Student: What is the target?

Tutor: An Arenimonas protein containing an Activator of Hsp90 ATPase homologue 1/2-like C-terminal domain. The sequence may cover only that domain.

Student: The target reads: MSATAAPPAREGQDELIIVRDFRAPRALVFRAWTDASMLPRWFCPEGCDLPFQRFDPRVGGSYRVCLRGRESGTEWWMQGEFLAIEPNERIVFTHVWDDVARRPDQDSVVTVTFSDTQGGTRMHFHQQRFASEFERDDHRGGWNSCFNRLEALVRH

The starting minibinder reads: SVVDMVRQLSPEQAEELADIIRKMVPKDKRDDAAEFFRKIYKKAKNSDDDEEIKKLLKELRKEFGVTGPFLQMLRQVLRKGQ

Computed backbone of the complex, before any changes:
């Protein structure tokens, strides 16, 4: 049972929910998630770039990317598999950092859904199966930073 | 745990992480963020109060707006010391 989008909605300690509104058509926001040429413009936090991607956005396809701090040179390698891609509506993929010693069945799972609003698109981002509340909160800033770049990329 | 990982850092590794943190926060907060982490590291070495240290790590992240995953930064620094 999911709480409403209002402040009383509760994340469990192992899940993250981010809701963002974009002044852009739903198809454009969805395409930013599935178009490899767009990823380097937004799929890294502010202050980072995306020097490597292998990206096969179809059910059963995989992805692997490197995020790099521009000043620090620190690299974060992540990868996963696409579990669902429903055009303009929903994307589900797994997410694991290369250097995390986890059992394979413990990869986190991201579900992104898109709906129309009066001014554009509402994106609901849900990531679950974090090992701890600390790890969950560790991802909130980074994803929101990516989504700021996505907003700038798709804004009319 | 994140606190155990902080305690595992050598002094040299703690300075390396402080430098990474500086480069991952807004420019006007860099020296304060690095110094805040150094204080957390010293406290972690001298205290068994894991909940207090975890609270301070959460405060570091919130107060200074660290953009990269802190656990990943920790893991990378610890891995280099192997």
């Amino acid at each position: 049972m999911s709480a409403t989008a209002a402040p009383p909605a509760r994340e469990g300690q192992d899940e993250l929910i981010i809701v963002r509104d974009f002044r852009a058509p739903r198809a454009l926001v969805f395409r930013a998630w599935t178009d490899a040429s767009m990823l380097p413009r937004w799929f890294c936090p502010e202050g980072c770039d995306l020097p490597f991607q292998r990206f096969d956005p179809r059910v059963g396809g995989s992805y692997r990317v490197c995020l790099r701090g521009r000043e620090s040179g620190t690299e974060w390698w992540m990868q996963g598999e696409f579990l669902a891609i429903e055009p303009n509506e929903r994307i589900v993929f797994t997410h694991v950092w290369d250097d995390v010693a986890r059992r394979p069945d413990q990869d986190s799972v991201v579900t992104v859904t898109f709906s129309d609003t009066q001014g554009g698109t509402r994106m609901h981002f849900h990531q679950q199966r974090f090992a701890s509340e600390f790890e969950r909160d560790d991802h909130r800033g980074g994803w929101n930073s990516c989504f700021n770049r996505l907003e700038a990329l798709v804004r009319h | 745990s994140v606190v155990d990982m902080v305690r595992q850092l050598s002094p040299e590794q703690a300075e390396e992480l402080a430098d990474i943190i500086r480069k991952m926060v807004p420019k006007d907060k860099r020296d304060d963020a690095a110094e805040f982490f150094r204080k957390i590291y010293k406290k972690a070495k001298n205290s068994d109060d894991d909940e207090e240290i975890k609270k301070l790590l959460k405060e570091l992240r919130k107060e200074f707006g660290v953009t990269g995953p802190f656990l990943q930064m920790l893991r990378q620094v610890l891995r280099k010391g192997q």

Where is the site?

Tutor: It spans the target's helical stretch from Glu133 to Ser145, strands bearing Thr74, Trp76 and Trp97, and loops bearing Glu71 and Asp99. All structures and binding effects here are inferred by computation, not observed.

Student: Each round alters the template, the best design so far. What does Leu57 to Ile do in the binder's fourth helix?

Tutor: It underperforms in silico. Both side chains touch the target's Phe134, but binder Phe70 loses contact with that ring, and binder Arg79 fits less closely against the target's Asp99. Isoleucine branches nearer the backbone, which may disturb neighboring packing.

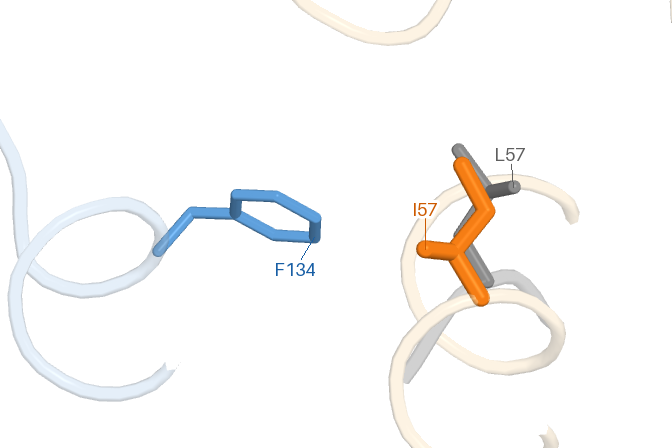
Leu57 to Ile beside the target's Phe134, with the old side chain gray, the new one orange and target residues blue. The close-ups each come from a single predicted structure, whose polar contacts are dashed; some don't hold up in repeat predictions, and the text doesn't count them.

Student: What about Arg61 to Leu in the fourth helix, with Gln76 to Arg in the fifth?

Tutor: Computed binding goes up greatly, and both enter the template. Arg61 had a salt bridge to the target's Asp138 and hydrogen bonds to the backbone of Phe134 and Asp137. Leucine simply rests against Phe134 and Asp138. Position 76 trades a hydrogen bond to the target's Glu75 backbone for contact with Thr74, while binder Lys58 gains a salt bridge to Asp137. Leucine may suit the aromatic surface, but neither substitution can claim the credit alone.

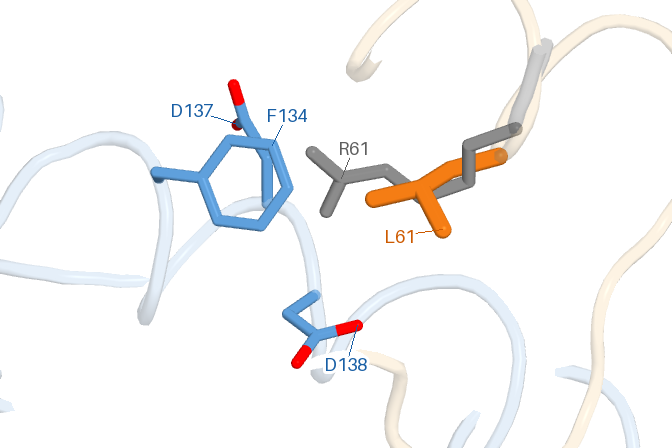
Arg61 to Leu with the target's Phe134, Asp137 and Asp138.

Student: And Arg30 to Tyr, in the third helix?

Tutor: That is predicted to diminish binding. A salt bridge with the target's Glu71 becomes a hydrogen bond, suggesting that this acid prefers a positive partner.

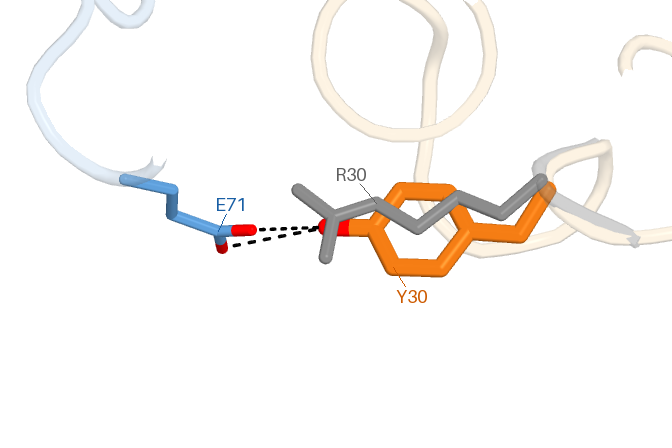
Arg30 to Tyr with the target's Glu71.

Student: How does Arg79 to Lys fare in the fifth helix?

Tutor: Computed binding holds about level, so arginine stays. It forms a salt bridge and a backbone hydrogen bond with the target's Asp99, whereas lysine makes no lasting contact. Those links appear dispensable.

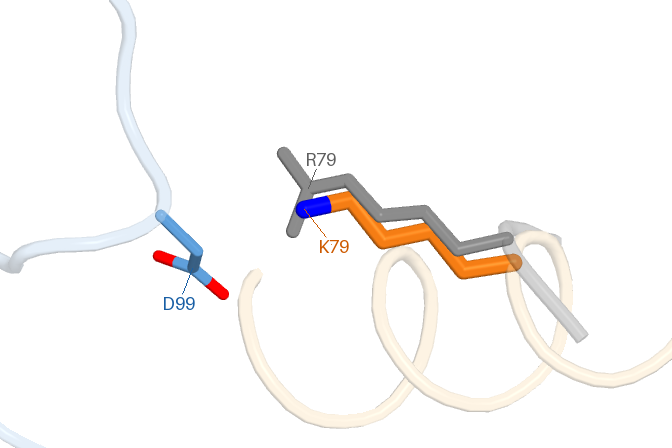
Arg79 to Lys with the target's Asp99.

Student: What happens with Lys58 to Asn, in the fourth helix?

Tutor: Computed binding goes down. Asparagine still touches the target's Phe134 but loses the salt bridges to Glu133 and Asp137. Lost charge might contribute, as might asparagine's poor fit in helices.

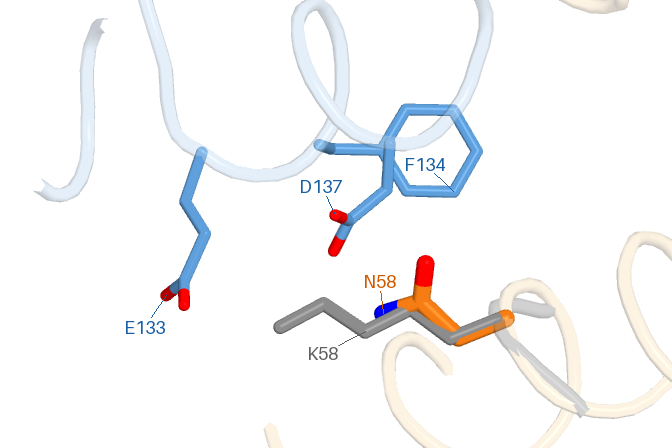
Lys58 to Asn with the target's Glu133, Phe134 and Asp137.

Student: And Arg76 to Met?

Tutor: It performs about equally in silico, and the template keeps arginine. Either long side chain lies against the target's Thr74, so charge seems unnecessary for that contact.

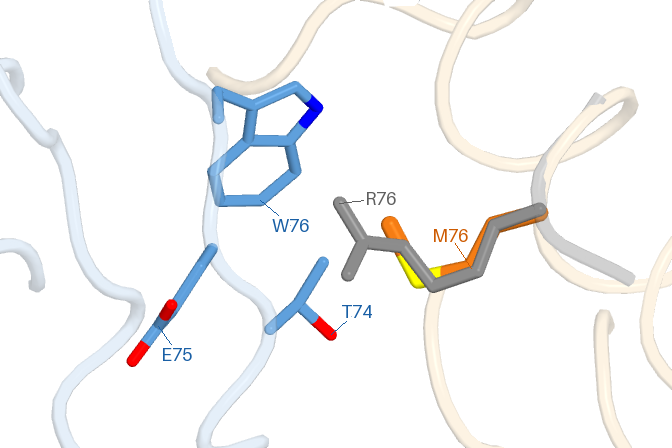
Arg76 to Met with the target's Thr74, Glu75 and Trp76.

Student: What of Leu71 to Gln, in the fifth helix?

Tutor: This one underperforms in silico. Both residues touch the target's Phe134 and Glu135 and hydrogen bond to Asp138 through their backbone. With the same partners retained, the likely cost is placing a polar amide against the aromatic ring.

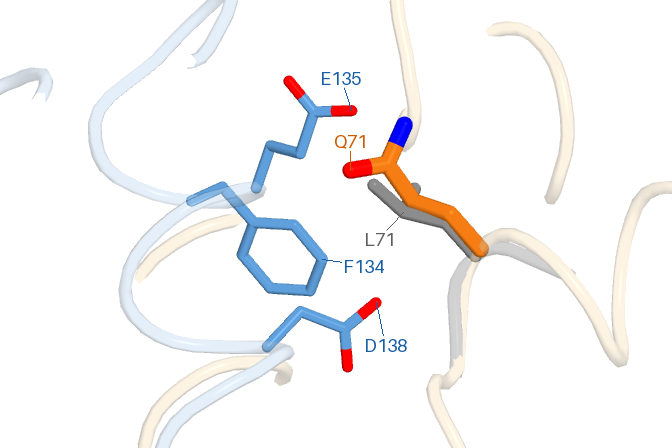
Leu71 to Gln with the target's Phe134, Glu135 and Asp138.

Student: Suppose Arg30 to Met comes with Lys58 to Arg?

Tutor: The pair is predicted to diminish binding. Arg58 preserves lysine's contacts with the target's Glu133, Phe134 and Asp137, while Met30 lets go of Glu71. That lost salt bridge is the likelier cause, though the effects aren't separated.

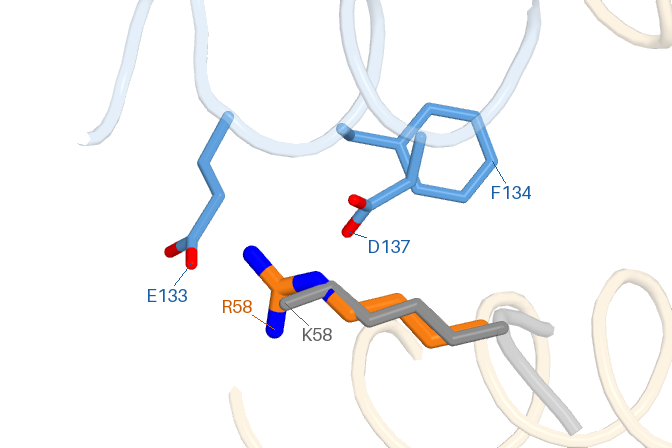
Lys58 to Arg with the target's Glu133, Phe134 and Asp137.

Student: What does Gln72 to Leu do in the fifth helix?

Tutor: It is predicted to boost binding and joins the template. Leucine keeps glutamine's contacts with the target's Trp76 and Trp97 and also reaches Asp99, which gains a salt bridge from binder Arg76. A nonpolar side chain plausibly suits the broad tryptophan rings better than an amide.

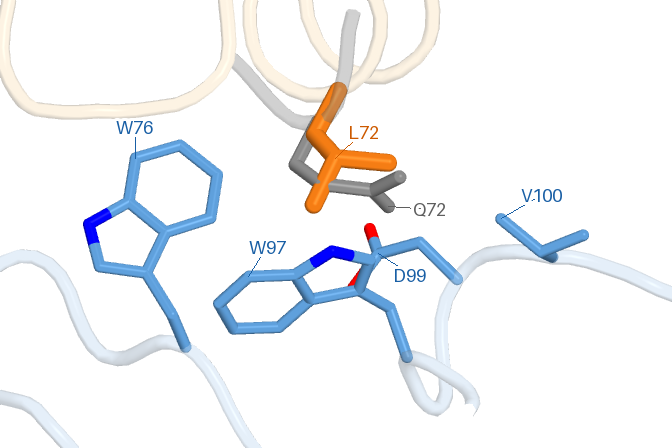
Gln72 to Leu with the target's Trp76, Trp97, Asp99 and Val100.

Student: And Ile20 to Leu, in the second helix?

Tutor: Computed binding hardly moves, so isoleucine remains. It has no stable target contact, and leucine only grazes the target's Thr74, apparently too lightly to matter.

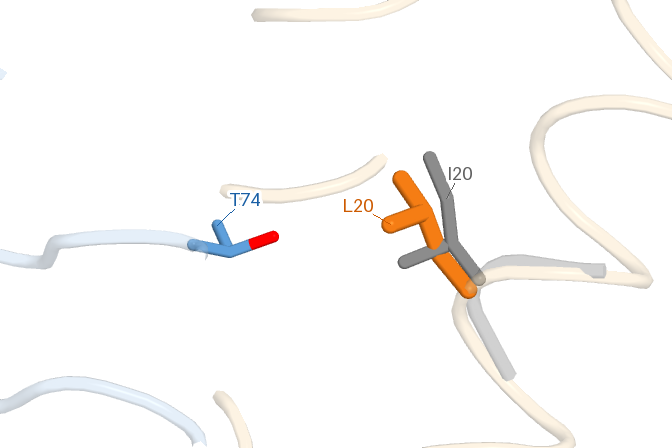
Ile20 to Leu with the target's Thr74.

Student: How about Lys58 to Ser?

Tutor: It roughly ties the template in silico, and lysine stays. Serine loses both salt bridges and only brushes the target's Phe134 and Asp137. Lost charge alone therefore cannot account for asparagine's result, and the contacts don't explain the difference.

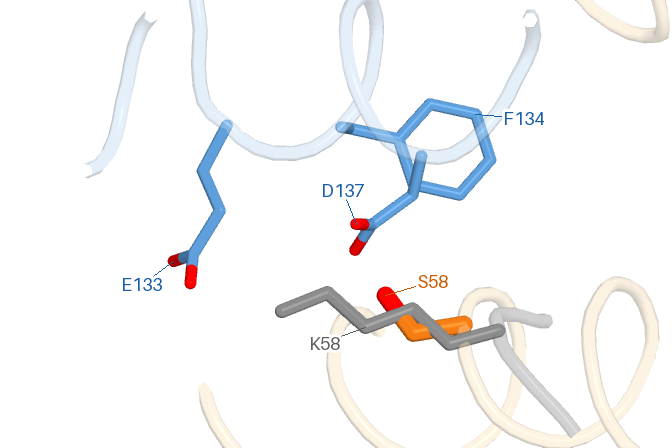
Lys58 to Ser with the target's Glu133, Phe134 and Asp137.

Student: What about Arg22 to Lys, in the second helix?

Tutor: It outperforms the template in silico and is carried forward. Neither residue steadily touches the target, and elsewhere binder Thr67 loses contact with the target's Pro45. The contacts offer no explanation for the gain.

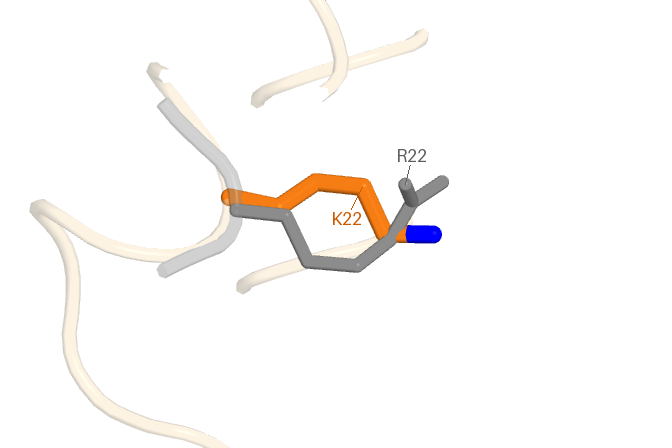
Arg22 to Lys, with no target residue close enough to be drawn.

Student: What follows from Leu72 to Gln?

Tutor: Computed binding goes down sharply. Glutamine still meets the target's Trp76 and Trp97, but not Asp99. Binder Met24 gains contact with Trp76, while binder Leu61 and Met73 slip away from Asp137 and Thr74, respectively. This reversal supports the inference that the tryptophans favor a nonpolar neighbor.

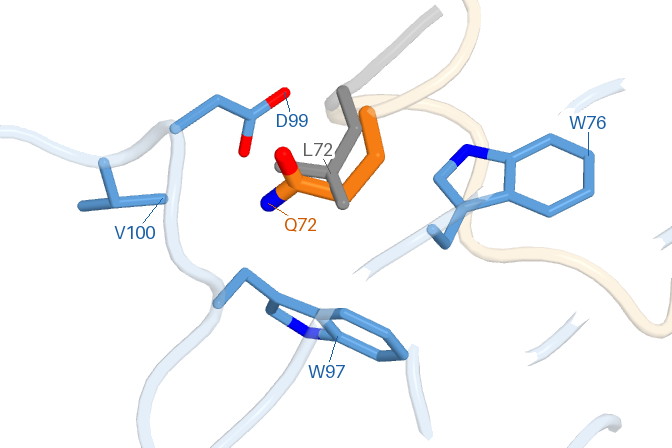
Leu72 to Gln with the target's Trp76, Trp97, Asp99 and Val100.

Student: And Pro69 to Phe, in the loop before the fifth helix, together with Arg76 to Gln?

Tutor: They underperform by a wide margin in silico. Phenylalanine keeps proline's contacts with the target's Trp76 and Trp97, adds Pro45, Cys48 and Leu67, and hydrogen bonds to Asp138 through its backbone. Gln76 loses arginine's links to the target's Asp99 and Glu75 backbone, though binder Arg75 now pairs with Asp99. Binder Lys58, Leu61 and Leu72 each lose some packing. A bulky ring replacing rigid proline may shift the binder, but either substitution could be responsible.

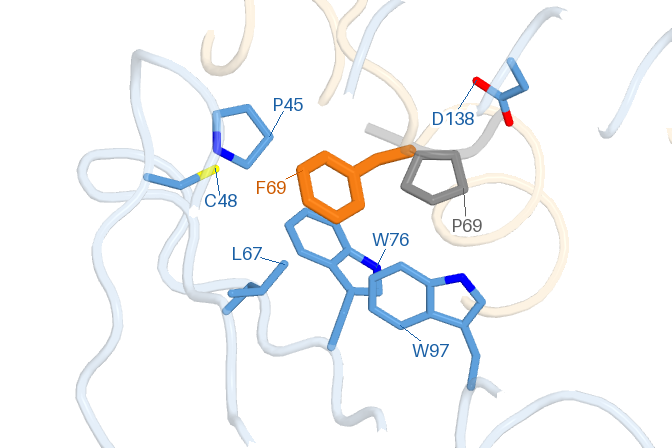
Pro69 to Phe with the target's Pro45, Cys48, Leu67, Trp76, Trp97 and Asp138.

Student: How do Arg30 to Phe and Lys58 to Gln fare together?

Tutor: Computed binding goes down. Phe30 abandons the target's Glu71. Gln58 still touches Phe134 but replaces two salt bridges with a hydrogen bond to Asp137, while binder Lys54 picks up Glu133. The result fits the other losses of Arg30, without isolating it.

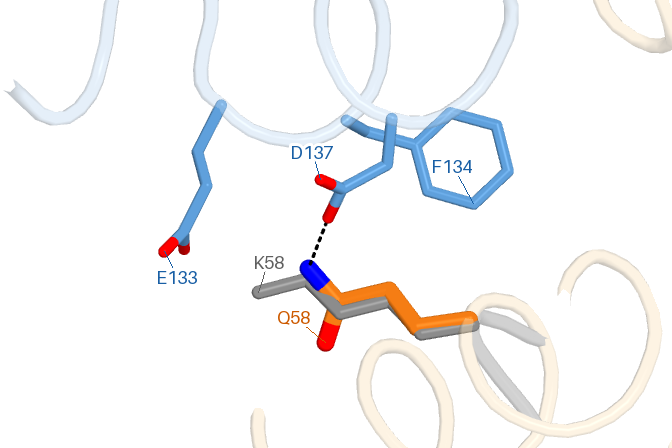
Lys58 to Gln with the target's Glu133, Phe134 and Asp137.

Student: And Leu71 to His?

Tutor: It is predicted to diminish binding. Histidine keeps touching the target's Glu135 and adds a hydrogen bond to Asp138, but leaves Phe134. As with glutamine, a polar group seems a poor replacement for leucine beside that ring.

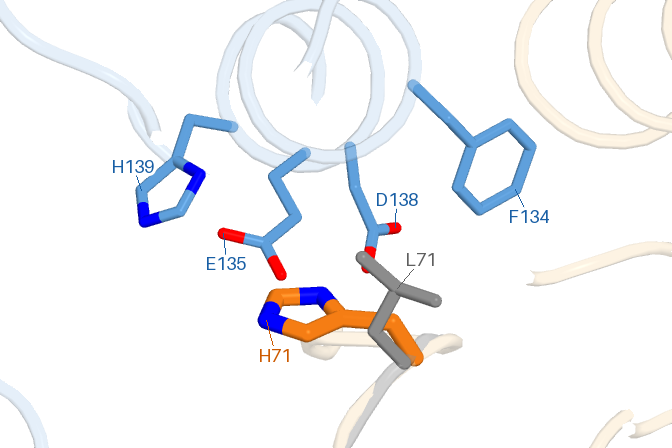
Leu71 to His with the target's Phe134, Glu135, Asp138 and His139.

Student: Which design is best overall?

Tutor: The template carrying Arg22 to Lys, Arg61 to Leu, Gln72 to Leu and Gln76 to Arg. It far outperforms the start in silico, with a confidently predicted interface.

Its sequence is: SVVDMVRQLSPEQAEELADIIKKMVPKDKRDDAAEFFRKIYKKAKNSDDDEEIKKLLKELLKEFGVTGPFLLMLRRVLRKGQ

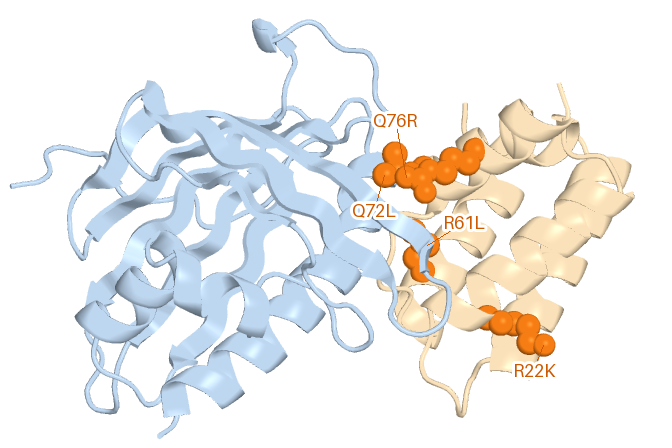
The final complex, with the target pale blue, the binder pale orange and side chains that differ from the start as orange spheres.

Student: So what does this target want from a binder?

Tutor: The predictions favor nonpolar cover on two aromatic patches. Binder Leu57, Leu61, Phe70 and Leu71 surround the target's Phe134, while binder Pro69, Leu72 and Met73 cover the patch formed by Trp76 and Trp97. The backbone at binder positions 70 and 71 hydrogen bonds to the target's Asp138, and Arg30 supplies a positive partner for the target's Glu71.

Other salt bridges seem less important, since the binder tolerates Ser58, Met76 or Lys79 in the backgrounds tried. Lysine is favored over arginine at 22, for unclear reasons. The predictions argue against polar side chains at 71 and 72, isoleucine at 57, asparagine at 58, uncharged residues at 30, and Phe69 combined with Gln76.